Side-chain replacements in an antibody Fv designed against an EthD domain-containing protein

The target was an EthD domain-containing protein from Pseudomonadota, or possibly one domain of it: MSASLVILATRPPEWSREQFTTWWRSEHADYAKKLPGLAAYRHGEVTFDYDHPEGPAWDGHAVLTFASREVLDAALRSPEWAAAVAHVGKMKGKRIALITDEVDLLARTTR

The starting binder was an antibody Fv: VH: QVQLVQSGAEVKKPGSSVKVSCKASGYTFTKYLMHWVRQAPGQGLEWMGWIYPEDDNDQYNEKFKGRVTITADKSTSTAYMELSSLRSEDTAVYYCARIHHEASYWGQGTTVTVSS VL: DIQMTQSPSSLSASVGDRVTITCKASQNIRDFLAWYQQKPGKAPKSLISSASKLQSGVPSRFSGSGSGTDFTLTISSLQPEDFATYFCQQLFDGITTFGQGTKVEIK

This is the structural model for those sequences.
């Protein structure tokens, strides 16, 4: 029943990958950490793109996990979310943001 | 009751600057973005920029590049917008607004007239 | 930037008419859209938030619908006090943009 916001992002062309990763993990992460009901928050830096061996199409991803879809929806309506969206918009990279319902396929099913 | 109260009307000469204040009350000032929006006579609404009083981060509409500065004073819950190198086309009503998709609140507006 | 296109730019209607104003976003903005009413010399007044949520004190003849890219403000029975300009506003990307406005004139 947990729900996650899954983000893929690219850096602006004038930024290095190091500048982007540092900014995203520090300055921007401080905004995202304030989201109400946030249960888990993970970043990944793309180090290889299987379908684009000449260079990754994406620079990184983030997964923000909430206890339920209702908690996630409430977070997206918060002033903290508005501030986070405004902050990431300054960077002007491309992003895909997805809302997902998660099933842990290695966990035992509750009866 | 969220309330945004702006400073009074200004008459300015070309080349000068204007600084408009916006005193906020009825909410936690640092929790929300504060936007500035202007409206020239007979025209639509034009977004100028925002400030996040929590950390003073801001963003401006590129149209105003180098001429607009938005600031916030957390101790007085007051936002400011300063527009420099004024031109006659800057004649407009200037609004502060706490804009949020759940609810938005607007100041009463400050008329700035730039006349040669 | 996300562009907001309103139509029509103006309209004339009689008291009691059903009025429909549309707003189209250049990309999917989900329900991050607001509608405003503005009378000459006054600050914009919030009517609708989150595409369809009626603001406190706004008469029930006003309604909003839509999501994604296409949005509609409806006045079910136009009253004399509804003579005004109406704006849509997107709030999706933090820099916010406005539609150009729709002037509603009473015949």

Binder residues carry the prefix HC (heavy chain) or LC (light chain), and numbered residues without a prefix belong to the target. Numbering runs sequentially along each chain. All structures and binding changes here were computed predictions, not experimental observations.

The site was a largely helical surface running from Arg77 through Pro79, Ala83 and Ala86 to Lys90, with Tyr31 alongside. In the starting design, CDR-H1 rested on Pro79 and Ala86, while CDR-H2 covered Tyr31, Ala83, Ala86 and Lys90. CDR-H3 and CDR-L1 met at Arg77, which formed salt bridges with HC Glu102 and LC Asp31. Each candidate was built on the current lead, initially this starting design, and compared with it.

Candidate 1. Tryptophan went in place of HC Tyr52, a CDR-H2 residue that packed against Tyr31 and Ala83. The replacement was predicted to diminish binding sharply and was dropped. No reliable bound arrangement emerged, so there were no new contacts to inspect. The double ring may have been too large for the space beside Tyr31.

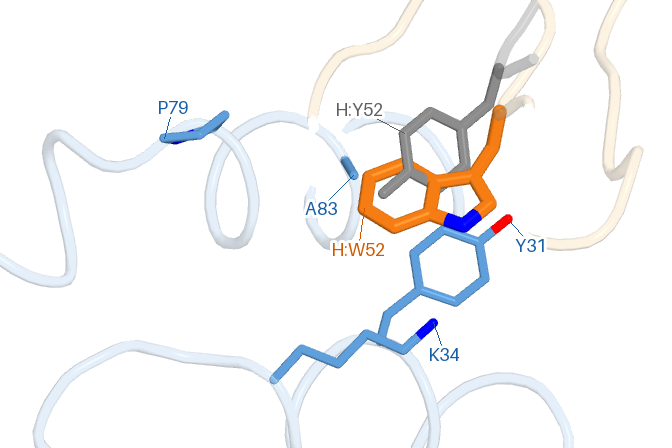
Tryptophan in place of HC Tyr52 near Tyr31, Lys34, Pro79 and Ala83, with the old side chain gray, the new one orange and target residues blue. Throughout, dashed lines are the polar contacts of just the one model drawn; a bond that most other predictions lack is treated as absent in the text.

Candidate 2. This candidate had tyrosine in place of HC Trp50, which lay against Ala86 and Lys90 from CDR-H2. It was predicted to bind more tightly and became the current lead. The tyrosine kept the packing on Ala86 and hydrogen-bonded to its backbone, while HC Asn57 lost its hydrogen bonds to Tyr31 and Lys90. A smaller side chain plausibly let the loop settle more comfortably against the helix.

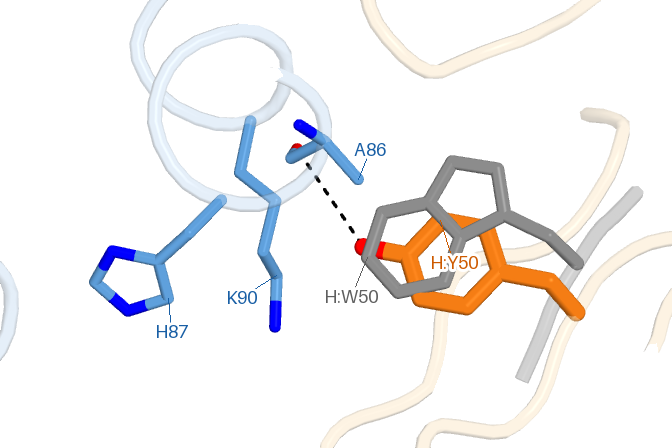
Tyrosine in place of HC Trp50, with Ala86, His87 and Lys90.

Candidate 3. Tryptophan in place of HC Tyr32 came with tyrosine in place of HC His100. The former position, in CDR-H1, packed on Pro79, and the CDR-H3 histidine now only grazed Arg77, Ser78, Pro79 and Ala82. The pair ranked worse and was set aside. The tryptophan still met Pro79, and the tyrosine packed along Arg77, Ser78 and Pro79, hydrogen-bonding to the Arg77 backbone. These added contacts did not explain the loss, though two enlarged rings near one proline may have been crowded.

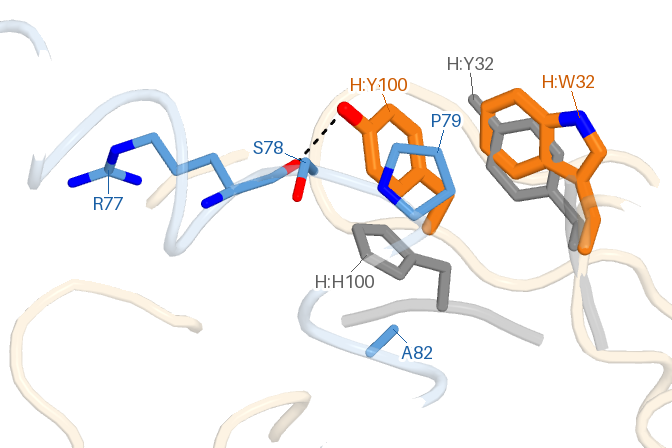
Tyrosine in place of HC His100 and tryptophan in place of HC Tyr32, with Arg77, Ser78, Pro79 and Ala82.

Candidate 4. Leucine was put in place of HC Asp55, the CDR-H2 hydrogen-bond partner of Tyr31, and glutamine in place of HC Glu102, which leaned on Arg77 from CDR-H3. Predicted binding was much weaker, so the current lead stayed. The complex could not be modelled with confidence. Leucine cannot accept the tyrosine's hydrogen bond, and glutamine lacks the charge that complements arginine, so either could have been costly.

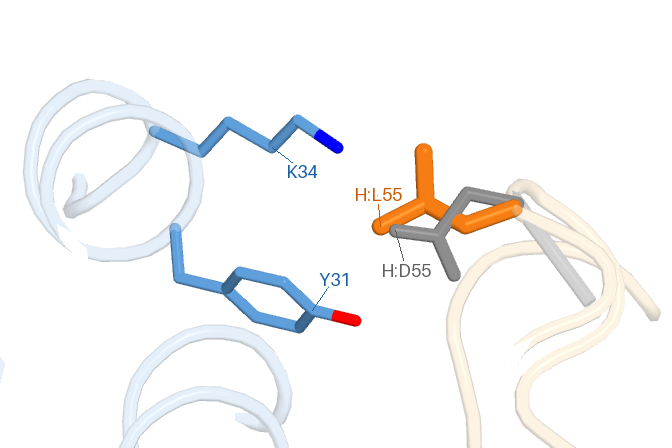
Leucine in place of HC Asp55, overlaid on the current lead's pose, with Tyr31 and Lys34.

Candidate 5. Two CDR-H1 neighbours that both rested on Pro79 changed together, with phenylalanine in place of HC Lys31 and methionine in place of HC Tyr32. The candidate scored far below the current lead and was discarded. Its placement on the target was uncertain. Aromatic faces stack well on proline, and moving the ring one position along may have spoiled that fit, although the two effects could not be separated.

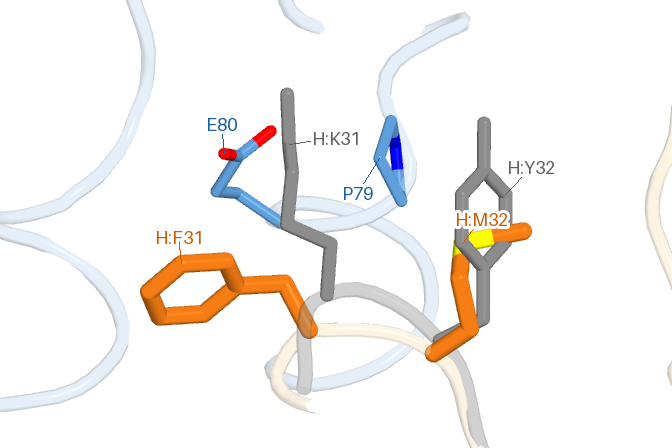
Phenylalanine in place of HC Lys31 and methionine in place of HC Tyr32, superimposed on the current lead's pose, with Pro79 and Glu80.

Candidate 6. Leucine went in place of HC Glu102, beside Arg77, and lysine in place of LC Phe92, a CDR-L3 residue that just brushed Val85. Together they were predicted to diminish binding greatly, and neither was kept. No dependable pose was found. Both replacements made the binder more positive, which might suit an arginine-bearing site poorly, and the phenylalanine may also have supported its own loop.

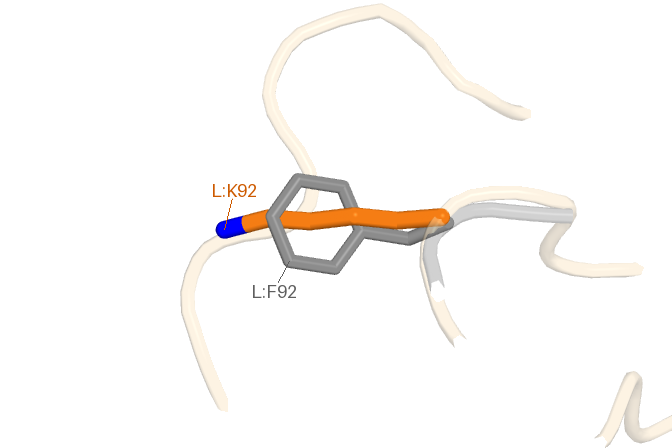
Lysine in place of LC Phe92, overlaid on the current lead's pose, with no target residue near enough to draw.

Candidate 7. Asparagine in place of HC Tyr52, which packed on Tyr31 and Ala83, was combined with aspartate in place of HC His100, which lightly touched Arg77, Ser78, Pro79 and Ala82. The combination was predicted to boost binding and became the current lead. The asparagine only skimmed Tyr31 and Ala83, and the aspartate made no lasting target contact. Elsewhere, HC Leu33 gained packing on Ala82 and LC Phe32 on Arg77, while HC Tyr50 lost its backbone hydrogen bond. Less bulk may have let neighbours seat better, and negative charge may have suited the region around Arg77, but neither replacement was tested alone.

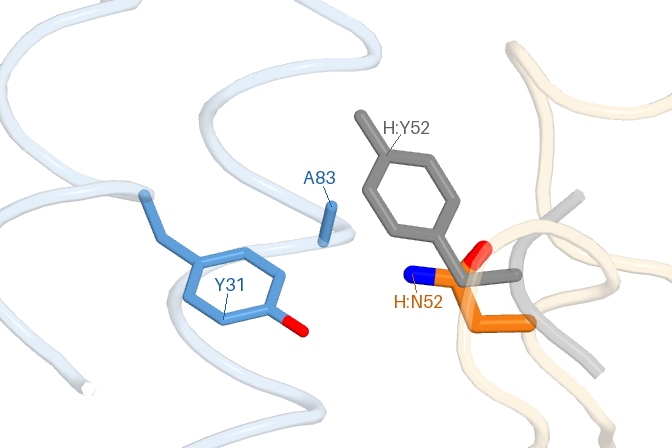
Asparagine in place of HC Tyr52, with Tyr31 and Ala83.

Candidate 8. This candidate carried glutamine in place of HC Asn57, which packed on His87 from CDR-H2, and tyrosine in place of LC Phe32, which packed on Arg77 from CDR-L1. It was predicted to bind far worse and was abandoned. The model gave no trustworthy complex. Each replacement lengthened a side chain already touching the target, so one or both may have run out of room.

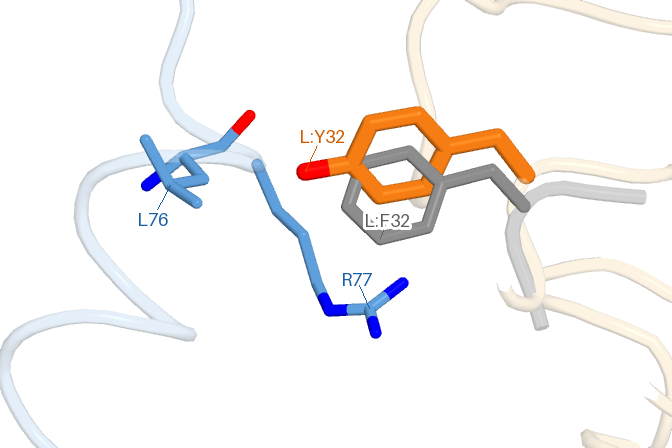
Tyrosine in place of LC Phe32, laid over the current lead's pose, with Leu76 and Arg77.

Candidate 9. Leucine went in place of HC Tyr32, on Pro79, and tryptophan in place of HC Asn57, on His87. The result ranked much worse, leaving the current lead unchanged. Yet the leucine still touched Pro79, and the tryptophan packed on His87 and Lys90 and hydrogen-bonded to the backbone of Ala86 and His87. HC Tyr50 also regained its hydrogen bond, and HC Glu54 formed a salt bridge with Lys34. The contacts did not account for the outcome, a reminder that a busier interface need not be a better one.

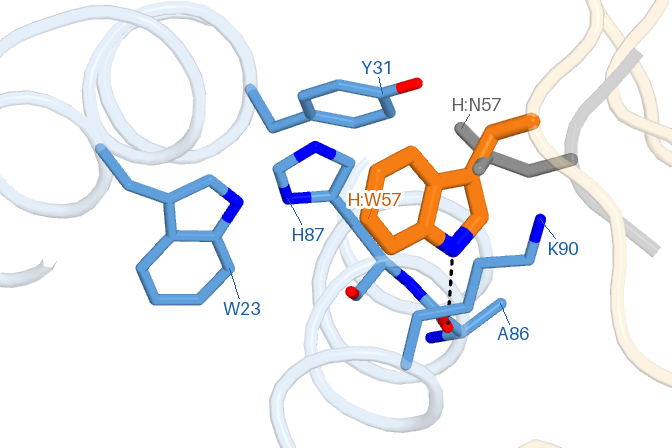
Tryptophan in place of HC Asn57, with Trp23, Tyr31, Ala86, His87 and Lys90.

Candidate 10. The sole replacement was arginine in place of HC Tyr50, which packed on Ala86. Binding was predicted to be far weaker, and the tyrosine stayed. The arginine hydrogen-bonded to the Ala86 backbone but no longer packed there. A long, positive side chain was probably ill suited to a small nonpolar patch only a helical turn from Lys90.

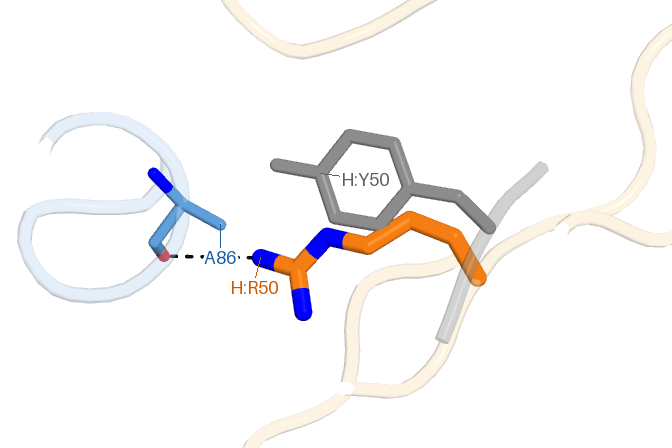
Arginine in place of HC Tyr50, with Ala86.

Candidate 11. Glutamate was introduced twice, in place of HC Tyr32, on Pro79, and in place of HC Asp58, a CDR-H2 residue at the fringe of Lys90. The candidate scored far below the current lead and was not kept. HC Glu32 hardly reached Pro79, HC Glu58 held no steady contact, and HC Leu33 lost its packing on Ala86. Trading a ring for a charge against the nonpolar proline seemed the likelier cause.

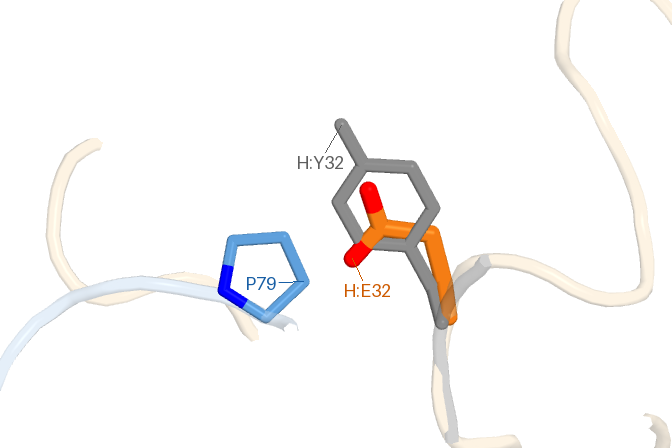
Glutamate in place of HC Tyr32, with Pro79.

Candidate 12. Valine was tried in place of HC Tyr50, the ring against Ala86. It ranked about level with the current lead, which was retained. The valine made no consistent target contact, but HC Leu33 now packed on Ala83 and HC Gln59 on Gly89, while LC Arg30 came near the like charge of Arg77. The ring thus appeared dispensable, perhaps because neighbours compensated. Avoiding excess bulk or positive charge here seemed to matter more than any particular contact.

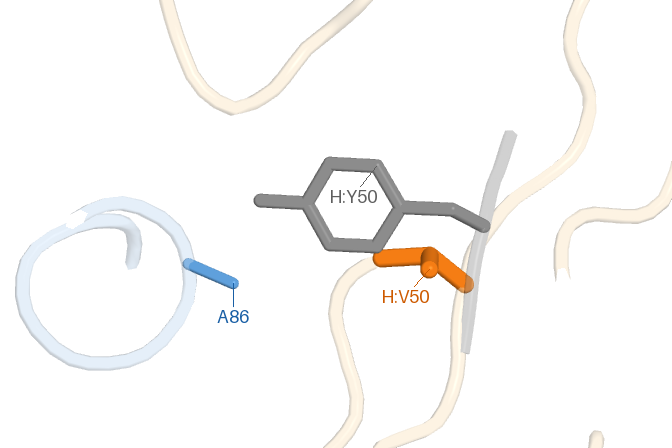
Valine in place of HC Tyr50, with Ala86.

Candidate 13. Threonine in place of HC Asn57, which packed on His87, came with leucine in place of LC Gly94, a CDR-L3 residue in faint contact with Val85. This pair was predicted to bind better and became the current lead. The threonine kept the His87 contact, and the leucine packed across Ala82, Val85 and Ala86, while HC Leu33 let go of Ala86. The leucine probably covered a nonpolar helix face that glycine could not, though the threonine may have contributed too.

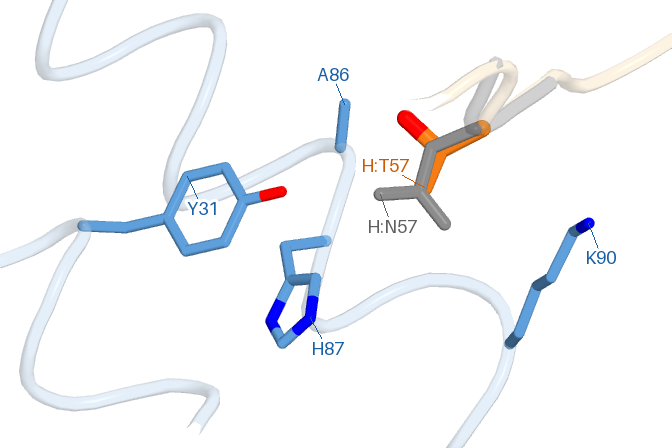
Threonine in place of HC Asn57, with Tyr31, Ala86, His87 and Lys90.

Candidate 14. Alanine went in place of LC Leu94, which spanned Ala82, Val85 and Ala86. The replacement was predicted to diminish binding, so the leucine remained. The alanine merely grazed Val85, and the return of HC Leu33 to Ala86 evidently did not make up the difference. This single replacement supported the idea that the patch needed a nonpolar side chain with some reach.

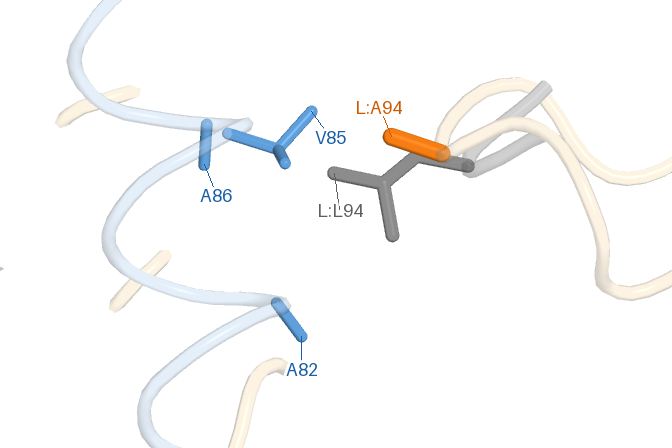
Alanine in place of LC Leu94, with Ala82, Val85 and Ala86.

Candidate 15. Tyrosine was put in place of LC Arg30, a CDR-L1 residue that formed a salt bridge with Asp73 while lying near Arg69, and arginine in place of LC Leu94, on Ala82, Val85 and Ala86. The candidate was predicted to bind much more weakly and was dropped. Its bound position could not be established. Losing the salt bridge and bringing a charge to a nonpolar patch were both plausible causes.

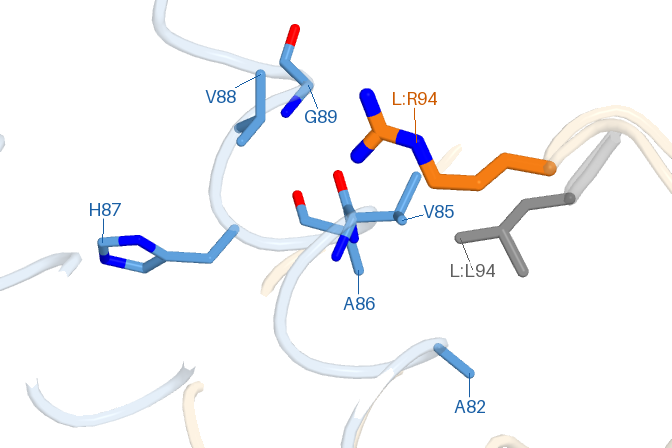
Arginine in place of LC Leu94, superimposed on the current lead's pose, with Ala82, Val85, Ala86, His87, Val88 and Gly89.

Candidate 16. Leucine alone went in place of LC Arg30, which paired with Asp73 close to the positive Arg69. It scored below the current lead, and the arginine was kept. The leucine found no stable contact, although HC Leu33 regained Ala86. The attraction to Asp73 apparently outweighed any repulsion from Arg69.

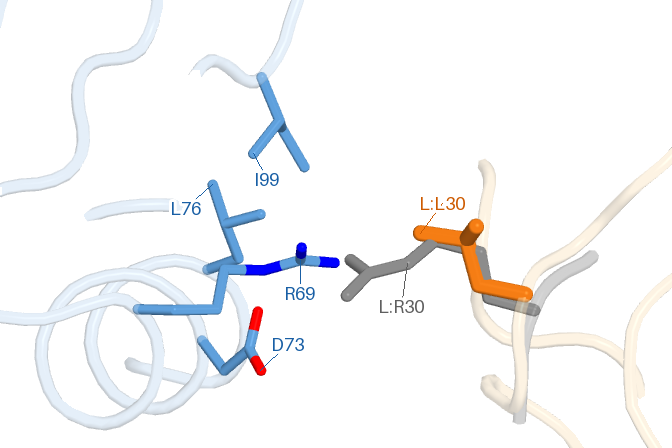
Leucine in place of LC Arg30, with Arg69, Asp73, Leu76 and Ile99.

Candidate 17. Glutamate went in place of HC Asp58, which by now had no steady target contact. Predicted binding was essentially unchanged, and the current lead stood. The glutamate also stayed clear of the target, and HC Thr57 lost its packing on His87. This tolerance pointed to the HC Tyr32 replacement as the problem in candidate 11, although the surrounding sequence had since changed.

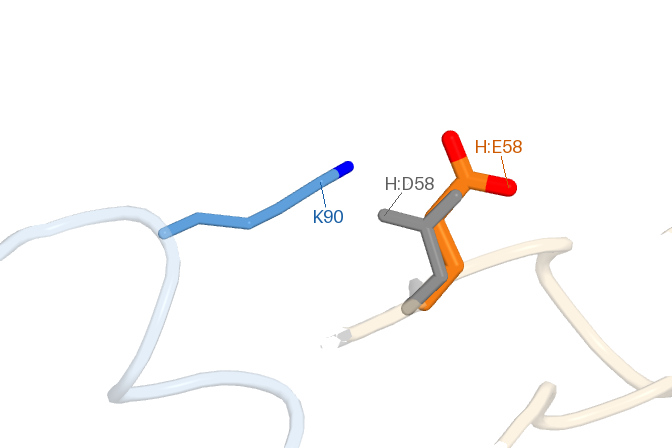
Glutamate in place of HC Asp58, with Lys90.

The best design overall was candidate 13, which carried HC Tyr50, HC Asn52, HC Thr57, HC Asp100 and LC Leu94. It was predicted to bind far better than the starting design, with a confidently modelled interface.

Its sequence was: VH: QVQLVQSGAEVKKPGSSVKVSCKASGYTFTKYLMHWVRQAPGQGLEWMGYINPEDDTDQYNEKFKGRVTITADKSTSTAYMELSSLRSEDTAVYYCARIDHEASYWGQGTTVTVSS VL: DIQMTQSPSSLSASVGDRVTITCKASQNIRDFLAWYQQKPGKAPKSLISSASKLQSGVPSRFSGSGSGTDFTLTISSLQPEDFATYFCQQLFDLITTFGQGTKVEIK

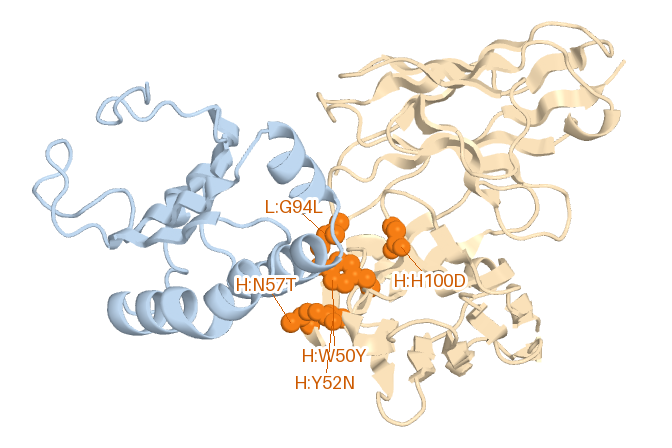
The whole final complex, with the target pale blue, the binder pale orange and side chains that differ from the start as orange spheres.

The predictions favored nonpolar cover for the helix face at Ala82, Val85 and Ala86, supplied by LC Leu94 with HC Leu33 and HC Tyr50. Leucine did better than alanine at LC 94, while HC 50 accepted tyrosine or valine. Pro79 was held by HC Lys31 and HC Tyr32, and every candidate that replaced that tyrosine ranked worse, though always with a second replacement present. Compact polar residues at HC 52, 57 and 100 appeared in the favored pairs.

Around this patch, the predictions favored complementary partners. LC Arg30 paired with Asp73, and HC Asp55 hydrogen-bonded to Tyr31. Arg77 was met by a salt bridge from LC Asp31, a hydrogen bond from LC Ser50, and packing from LC Phe32 and HC His101. The predictions argued against tryptophan at HC 50 or 52, arginine at HC 50 and giving up the salt bridge to Asp73. Paired replacements also counselled caution about putting charge against the nonpolar surface, neutralizing HC Asp55 or HC Glu102, and enlarging side chains simply to add contacts.